How can a small protein grip a mostly helical surface that mixes oily side chains with charged ones? Burying nonpolar groups releases ordered water, but any polar group buried alongside them needs a new partner. The target posing this problem is a STAS/SEC14 domain-containing protein from Stigmatella, and the binder is a 66-residue minibinder.

Target sequence: MIDTHNMSPPSSCVFDDSLWPLLLIRLEGPLSPRQFEEMLETRERYLLRGERHLTLVDRVRGTVPPAPQRKLQDDWMARHAALLRERQLGIAYAFDSRFLRWMLNLGFRLKPPPFPYYTASRLEQAAAWAAHRFQEEGMGEAAGRVRQRFALSPGRSP

Starting binder: SVEEFIEELEELVDSIPNPKVRKVARVFLEALKEYVEENGPMTPEELEQFKDFALDAIEEEAKKAQ

Structure prediction before any mutation:
Amino acid sequence: MIDTHNMSPPSSCVFDDSLWPLLLIRLEGPLSPRQFEEMLETRERYLLRGERHLTLVDRVRGTVPPAPQRKLQDDWMARHAALLRERQLGIAYAFDSRFLRWMLNLGFRLKPPPFPYYTASRLEQAAAWAAHRFQEEGMGEAAGRVRQRFALSPGRSP
Amino acid sequence: SVEEFIEELEELVDSIPNPKVRKVARVFLEALKEYVEENGPMTPEELEQFKDFALDAIEEEAKKAQ
Repeated sequence: MIDTHNMSPPSSCVFDDSLWPLLLIRLEGPLSPRQFEEMLETRERYLLRGERHLTLVDRVRGTVPPAPQRKLQDDWMARHAALLRERQLGIAYAFDSRFLRWMLNLGFRLKPPPFPYYTASRLEQAAAWAAHRFQEEGMGEAAGRVRQRFALSPGRSP
Repeated sequence: SVEEFIEELEELVDSIPNPKVRKVARVFLEALKEYVEENGPMTPEELEQFKDFALDAIEEEAKKAQ
């Protein structure tokens, strides 16, 4: 057994498709160049399924990606712009950092994405937006599962 | 300090000859002022990240003008 209990939490990116067509991406810490590339590759595999879906990003202890990662992201977005516009129903971002939320919004002012988006400080807020988006798209079963998973209760339980 | 950074940005923005590049730089300066007013000063790490992002965007716009 290697002793790792004293180490700072490593950075990670984990995809959770158990609520598909909701795709949950959990990000912890700043991603290494390899992790960032793997994140884009994995997201691409989900996008290429060609199904309408909604992405929920839960990010903690993050930083603004460095310029090379930002360029990779921009190129990836440009390469898939049409498919994103047609299949990405939206992205809800739950960032624990006010600064990162501000930076994200600023970046989207300068380069608007081809899908609706929402930013929030807490995962439950972002999930509520995602569920509402599913409802608007006629995907009530998906909306219900999201509300159940995140214990969202807009008067559902009297 | 955030105040010193803002003053540097004002001088840099005013010295940019290309109006499209100057406009992008102005967006970042005004965003910074708004952030500081609402949230207080950035930490040194936050400021470095903001500077890196802003300079990258300004340089990208400047390449289009060449």

Every structure and outcome here is a computed prediction, with no laboratory measurement behind it. Each step makes replacements in the working design, the best binder so far, and is judged against it.

## Step 1

Problem: What does Ser1Gly/Glu46Gln do to the interaction with the target?

Solution: The predicted interaction holds, and the starting binder remains the working design. Position 1 has no lasting contact either way. In helix 3, Gln46 rests against target Phe99 as glutamate did, suggesting that this contact needs no charge.

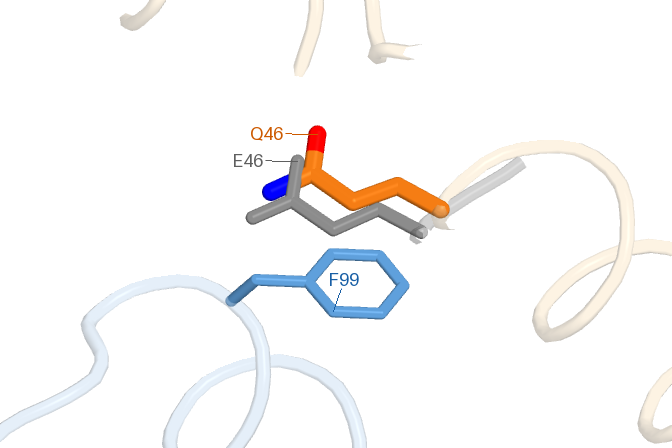
Glu46Gln beside target Phe99, with the old side chain gray, the new one orange and target residues blue. Each close-up shows one of several predicted models, with close polar atoms joined by dashes; only those that persist from model to model count as bonds in the text.

## Step 2

Problem: If you try Phe28Trp/Glu34Phe, what outcome would you anticipate?

Solution: A large predicted decline, so the pair is dropped. In helix 2, Trp28 keeps phenylalanine's contacts with target Leu106 and Leu110 and adds Met103. Position 34, previously clear of the target, now grazes its Trp102. These added contacts do not explain the decline.

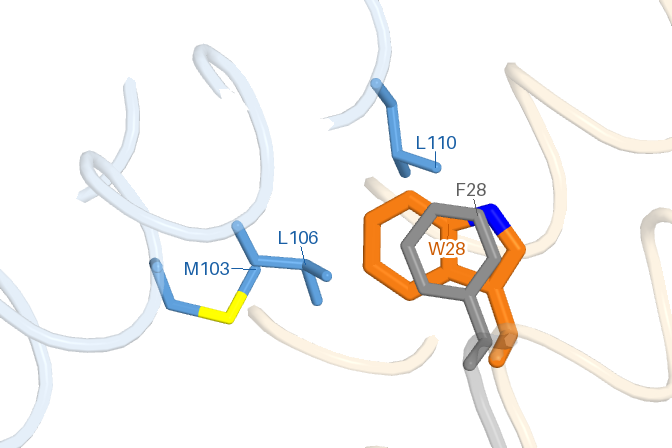
Phe28Trp with target Met103, Leu106 and Leu110.

## Step 3

Problem: Is binding preserved in Glu34Leu/Glu60Gln?

Solution: Yes, predicted binding is essentially preserved, and the working design stays. Leu34 remains off the interface. In helix 3, Gln60 trades a salt bridge to target Lys111 for a hydrogen bond, while removing a negative charge near target Asp74. Loss and relief may cancel.

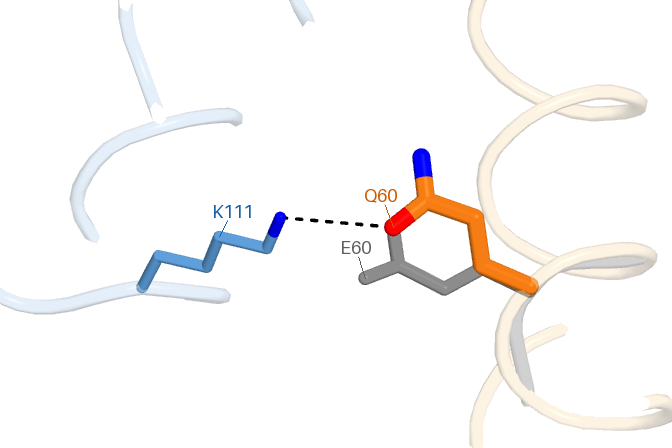
Glu60Gln with target Lys111.

## Step 4

Problem: Is Glu38Arg/Gln49Ala worth synthesizing for tighter binding?

Solution: Probably not; predicted binding looks unchanged, and neither replacement is kept. Position 38 stays away from the target. In helix 3, Ala49 still touches target Val64 and Phe99 but loses glutamine's hydrogen bond to the Val64 backbone, which seems dispensable here.

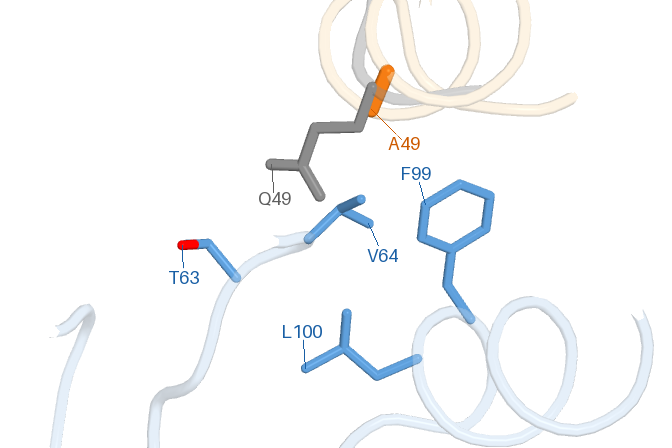
Gln49Ala with target Thr63, Val64, Phe99 and Leu100.

## Step 5

Problem: Does Phe28Arg/Glu34Gln compromise recognition of the target?

Solution: Yes, modelled recognition suffers, and the pair is discarded. Arg28 keeps target Leu110 but loses Leu106, and binder Tyr35 slips off target Phe99. Gln34 gains a hydrogen bond to target Arg109, which apparently cannot offset placing a charge against a nonpolar patch.

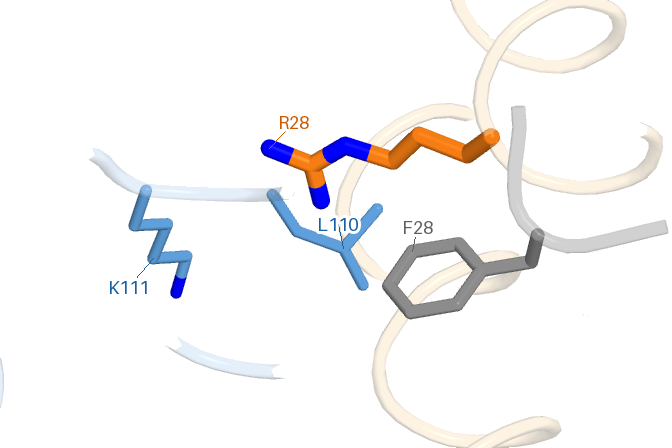
Phe28Arg with target Leu110 and Lys111, the old binder laid onto the new pose.

## Step 6

Problem: What does Ala31Ser/Tyr35Thr do to the interaction?

Solution: It loosens the predicted interaction and is not kept. In helix 2, Ser31 retains alanine's contact with target Leu106 and adds a hydrogen bond to Trp102. Tyr35 spanned target Phe99 and Trp102, whereas the shorter threonine reaches only Trp102. Losing the ring may outweigh the new bond.

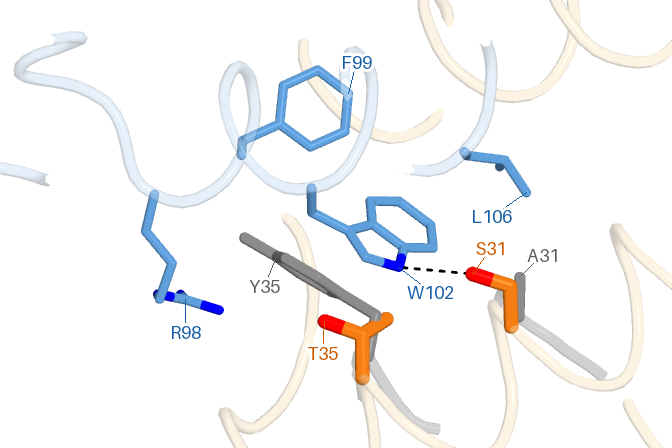
Ala31Ser/Tyr35Thr with target Arg98, Phe99, Trp102 and Leu106.

## Step 7

Problem: What would you expect from Tyr35Ala/Phe53Asp?

Solution: A steep predicted decline, with no reliable placement of the binder, so the working design stands. Besides Tyr35, this removes the helix 3 ring lying against target Arg70, Met103 and Gly107. Aspartate is probably costly to bury there, though either replacement could be responsible.

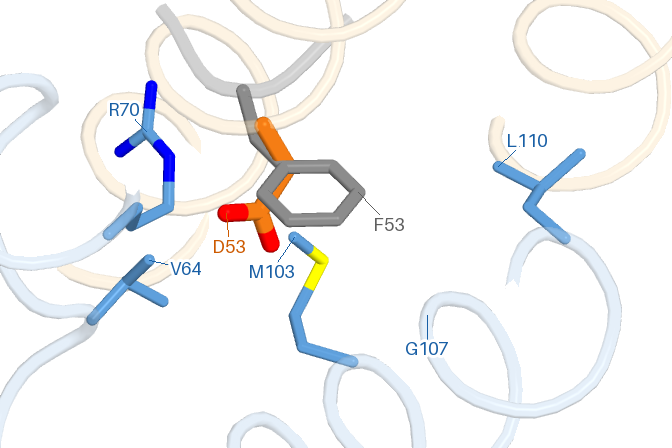
Phe53Asp laid onto the earlier design's pose, with target Val64, Arg70, Met103, Gly107 and Leu110.

## Step 8

Problem: Does binding survive Met42Lys/Glu46Val?

Solution: No, predicted binding falls sharply, the pose becomes uncertain, and the pair is dropped. Met42, in the loop between helices 2 and 3, and Glu46 both touched target Phe99. Lysine brings a charge to that ring's surroundings and valine has less reach, so both could disturb its cover.

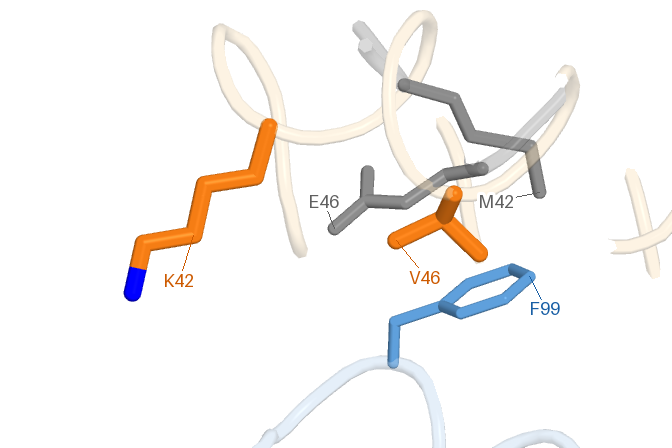
Met42Lys/Glu46Val laid onto the earlier design's pose, with target Phe99.

## Step 9

Problem: Would Ala31Gln/Glu46Trp be worth making?

Solution: No, it is predicted to bind far worse, with no dependable pose, and is set aside. Both replacements add bulk where contact already existed, at position 31 against target Leu106 and at 46 against target Phe99. Crowding is a plausible cause at either site.

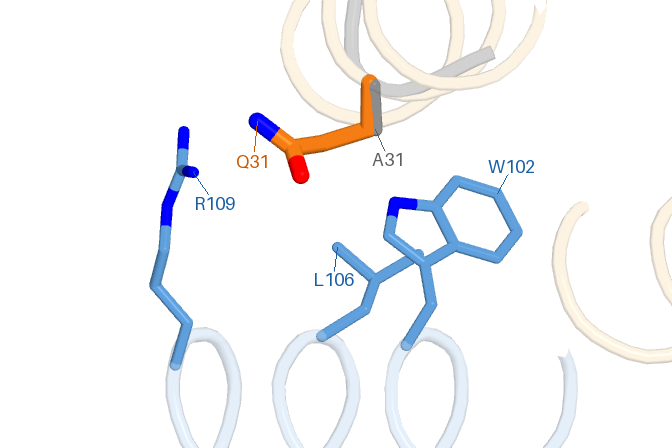
Ala31Gln with target Trp102, Leu106 and Arg109.

## Step 10

Problem: Does Ala31Ile/Glu60Asp impair recognition?

Solution: Yes, predicted recognition weakens, so the working design stays. Ile31 touches target Trp102 as well as Leu106, but its branched side chain may fit awkwardly. Asp60, one carbon shorter than glutamate, loses the salt bridge and only brushes target Lys111. The two effects cannot be separated.

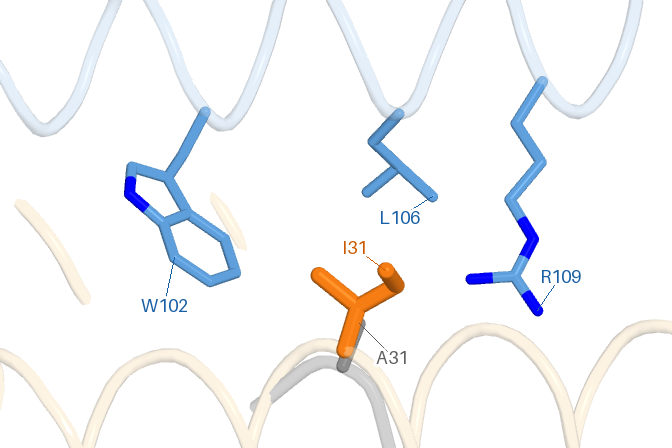
Ala31Ile with target Trp102, Leu106 and Arg109.

## Step 11

Problem: How does Tyr35Asn/Phe53Asp affect the interaction?

Solution: It greatly loosens the predicted interaction, leaves no trustworthy pose, and is discarded. Asparagine at 35 does no more to rescue Asp53 than alanine did. Small polar groups presumably cannot replace the two rings covering target Phe99, Trp102 and Met103.

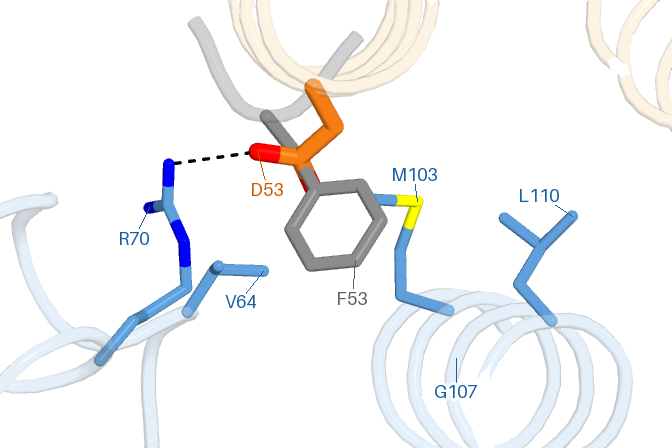
Phe53Asp with target Val64, Arg70, Met103, Gly107 and Leu110.

## Step 12

Problem: If you try Val27Ile/Phe53Tyr, what should happen to binding?

Solution: Essentially no predicted change, and neither is adopted. In helix 2, Ile27 meets target Leu110 just as valine did. Tyr53 keeps target Arg70 and Met103, though it loses Gly107. Similar shapes appear to be tolerated at both positions.

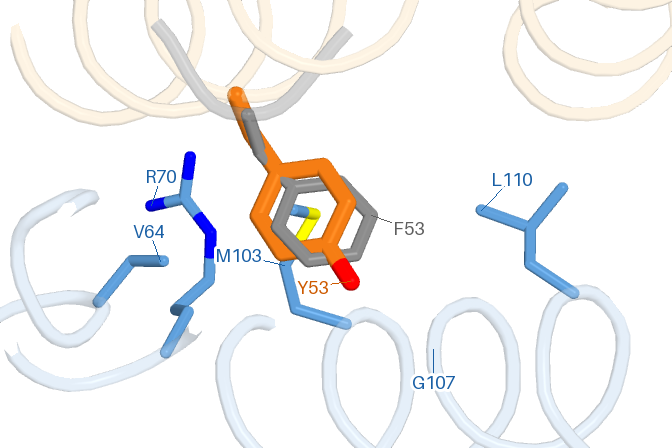
Phe53Tyr with target Val64, Arg70, Met103, Gly107 and Leu110.

## Step 13

Problem: Is binding preserved in Tyr35Lys/Phe50Leu?

Solution: No, predicted binding is much reduced, and the pair is dropped. Lys35 holds only target Trp102. In helix 3, Leu50 keeps target Met103 but exchanges Phe99 for Trp102. Both positions thus let go of target Phe99, suggesting that aromatic neighbors suit it better.

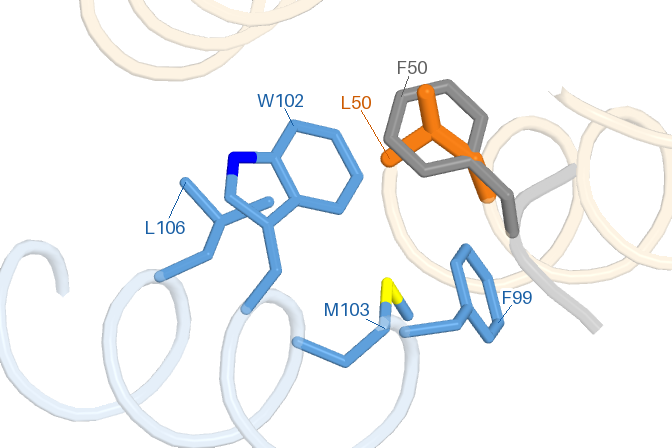
Phe50Leu with target Phe99, Trp102, Met103 and Leu106.

## Step 14

Problem: Is Ala31Ser/Met42Leu worth synthesizing?

Solution: Likely yes; predicted binding improves, and this becomes the working design. Ser31 again touches target Leu106 and hydrogen-bonds to Trp102, now with the binder's Tyr35 intact. Leu42 takes over methionine's contact with target Phe99, and binder Val27 gains target Arg109. A small hydroxyl and a less flexible nonpolar side chain could both contribute.

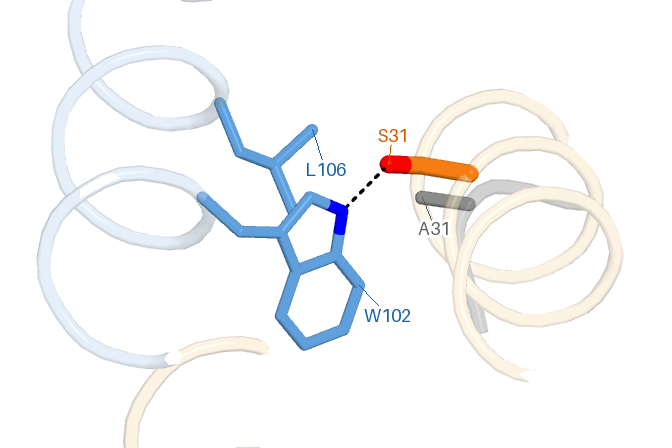
Ala31Ser with target Trp102 and Leu106.

## Step 15

Problem: Does Leu42Lys/Phe53Trp compromise recognition?

Solution: Yes, severely in the prediction, so neither is kept. Lys42 leaves target Phe99 and sits by the like-charged Arg98. Trp53 exchanges target Gly107 for Leu106 and Leu110. The binder shifts, breaking the bond from its Ser31 to target Trp102. Repulsion and extra bulk may both push it out of place.

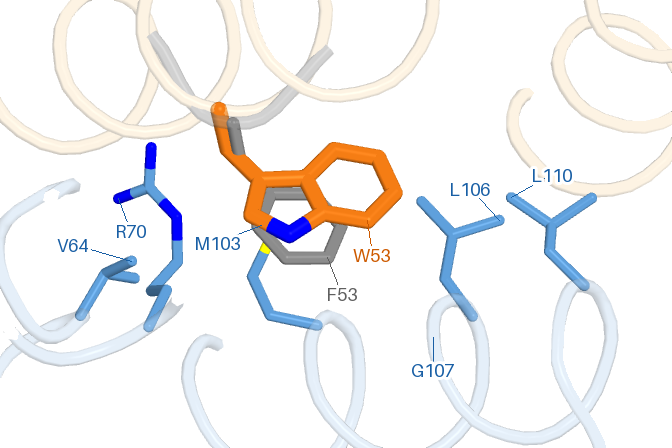
Phe53Trp with target Val64, Arg70, Met103, Leu106, Gly107 and Leu110.

## Step 16

Problem: What does Lys23Gln/Ala57Arg do to the interaction?

Solution: It tightens the predicted interaction, and both replacements join the working design. Position 23, in helix 2, makes no lasting contact either way. In helix 3, Ala57 only skimmed target Leu110, but arginine reaches Asp74 to form a salt bridge. That bridge is the likelier source of the gain, despite the nearby positive charges of target Arg70 and Lys111, although Gln23 is not tested alone.

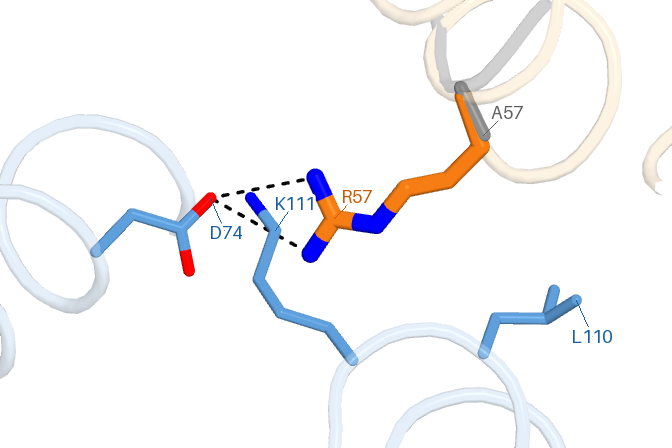
Ala57Arg with target Asp74, Leu110 and Lys111.

## Step 17

Problem: What outcome would you anticipate for Gln49Trp/Phe53Trp?

Solution: A predicted decline, so the pair is dropped. Trp49 adds target Thr63 but gives up the hydrogen bond to the Val64 backbone, while Trp53 adds target Leu106. Elsewhere, binder Ser31 loses its bond to Trp102, and binder Phe50 loses Met103. The larger rings seem to gain contact at their neighbors' expense.

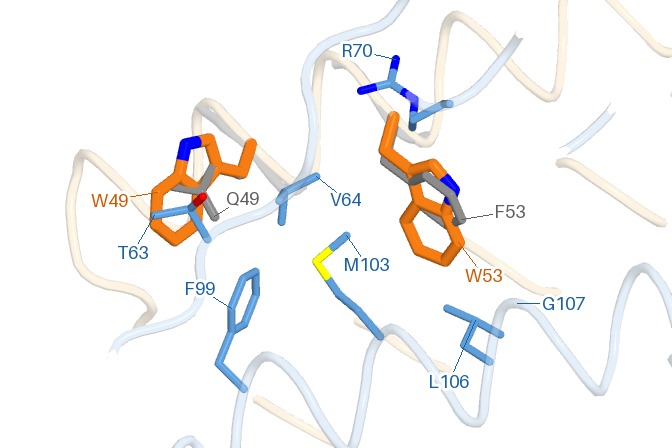
Gln49Trp/Phe53Trp with target Thr63, Val64, Arg70, Phe99, Met103, Leu106 and Gly107.

## Step 18

Problem: Does binding hold up in Ser31Gly/Asp56Ala?

Solution: No, predicted binding is reduced, and the working design stands. Gly31 loses both the hydrogen bond to target Trp102 and the contact with Leu106, and glycine tends to destabilize helices. In helix 3, Ala56 forfeits a salt bridge to target Arg70. Either loss could matter.

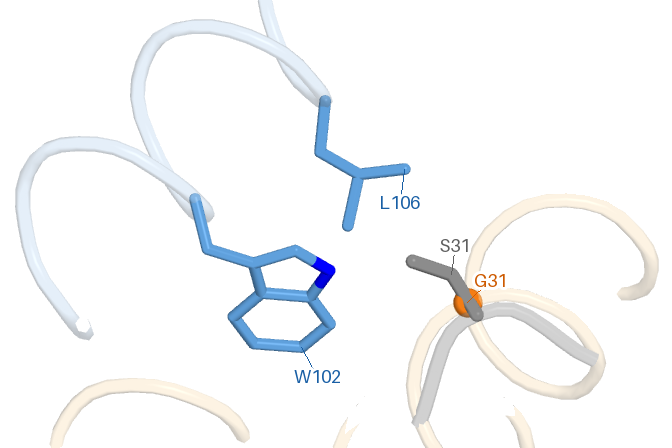
Ser31Gly with target Trp102 and Leu106.

## Step 19

Problem: For tighter binding, is Leu42Tyr/Gln49Ala worth making?

Solution: No, it is predicted to bind far worse, with no credible pose, and is not kept. Both original residues touched target Phe99. Since Ala49 was tolerated in step 4, albeit in an earlier design, suspicion falls on tyrosine, which may be too bulky for this loop position.

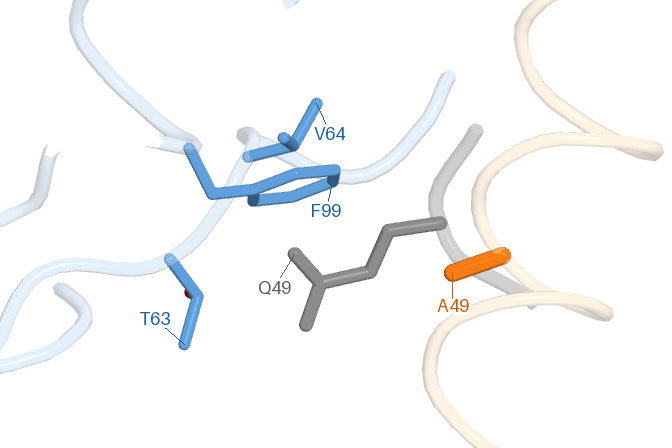
Gln49Ala laid onto the earlier design's pose, with target Thr63, Val64 and Phe99.

## What this target wants

The best design is that of step 16, carrying Lys23Gln/Ala31Ser/Met42Leu/Ala57Arg. It is predicted to bind better than the start, with a confidently modelled interface.

Final binder: SVEEFIEELEELVDSIPNPKVRQVARVFLESLKEYVEENGPLTPEELEQFKDFALDRIEEEAKKAQ

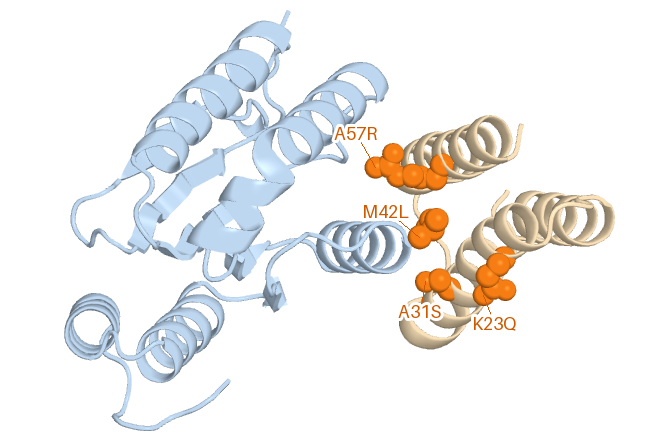
The final complex, with the target pale blue, the binder pale orange and side chains that differ from the start as orange spheres.

The predictions favor an aromatic core of binder Phe28, Tyr35, Phe50 and Phe53, covering the target's nonpolar stretch from Phe99 to Leu110, with tyrosine tolerated at 53. Around it, they favor valine or isoleucine at 27, a small serine at 31 bonding to target Trp102, and leucine at 42 against target Phe99.

At the polar rim, the favored design pairs binder Asn39 with target Arg98, Asp52 and Asp56 with target Arg70, Arg57 with target Asp74, and Glu60 with target Lys111, where glutamine also serves.

Because replacements came in pairs, individual causes remain inferences. Still, the predictions argue against charges at 28, 35, 42 or 53, against shrinking the core rings or enlarging them to tryptophan at 28 or 53, and against bulk at 31 or 42. They favor a close fit over simply touching more of the target.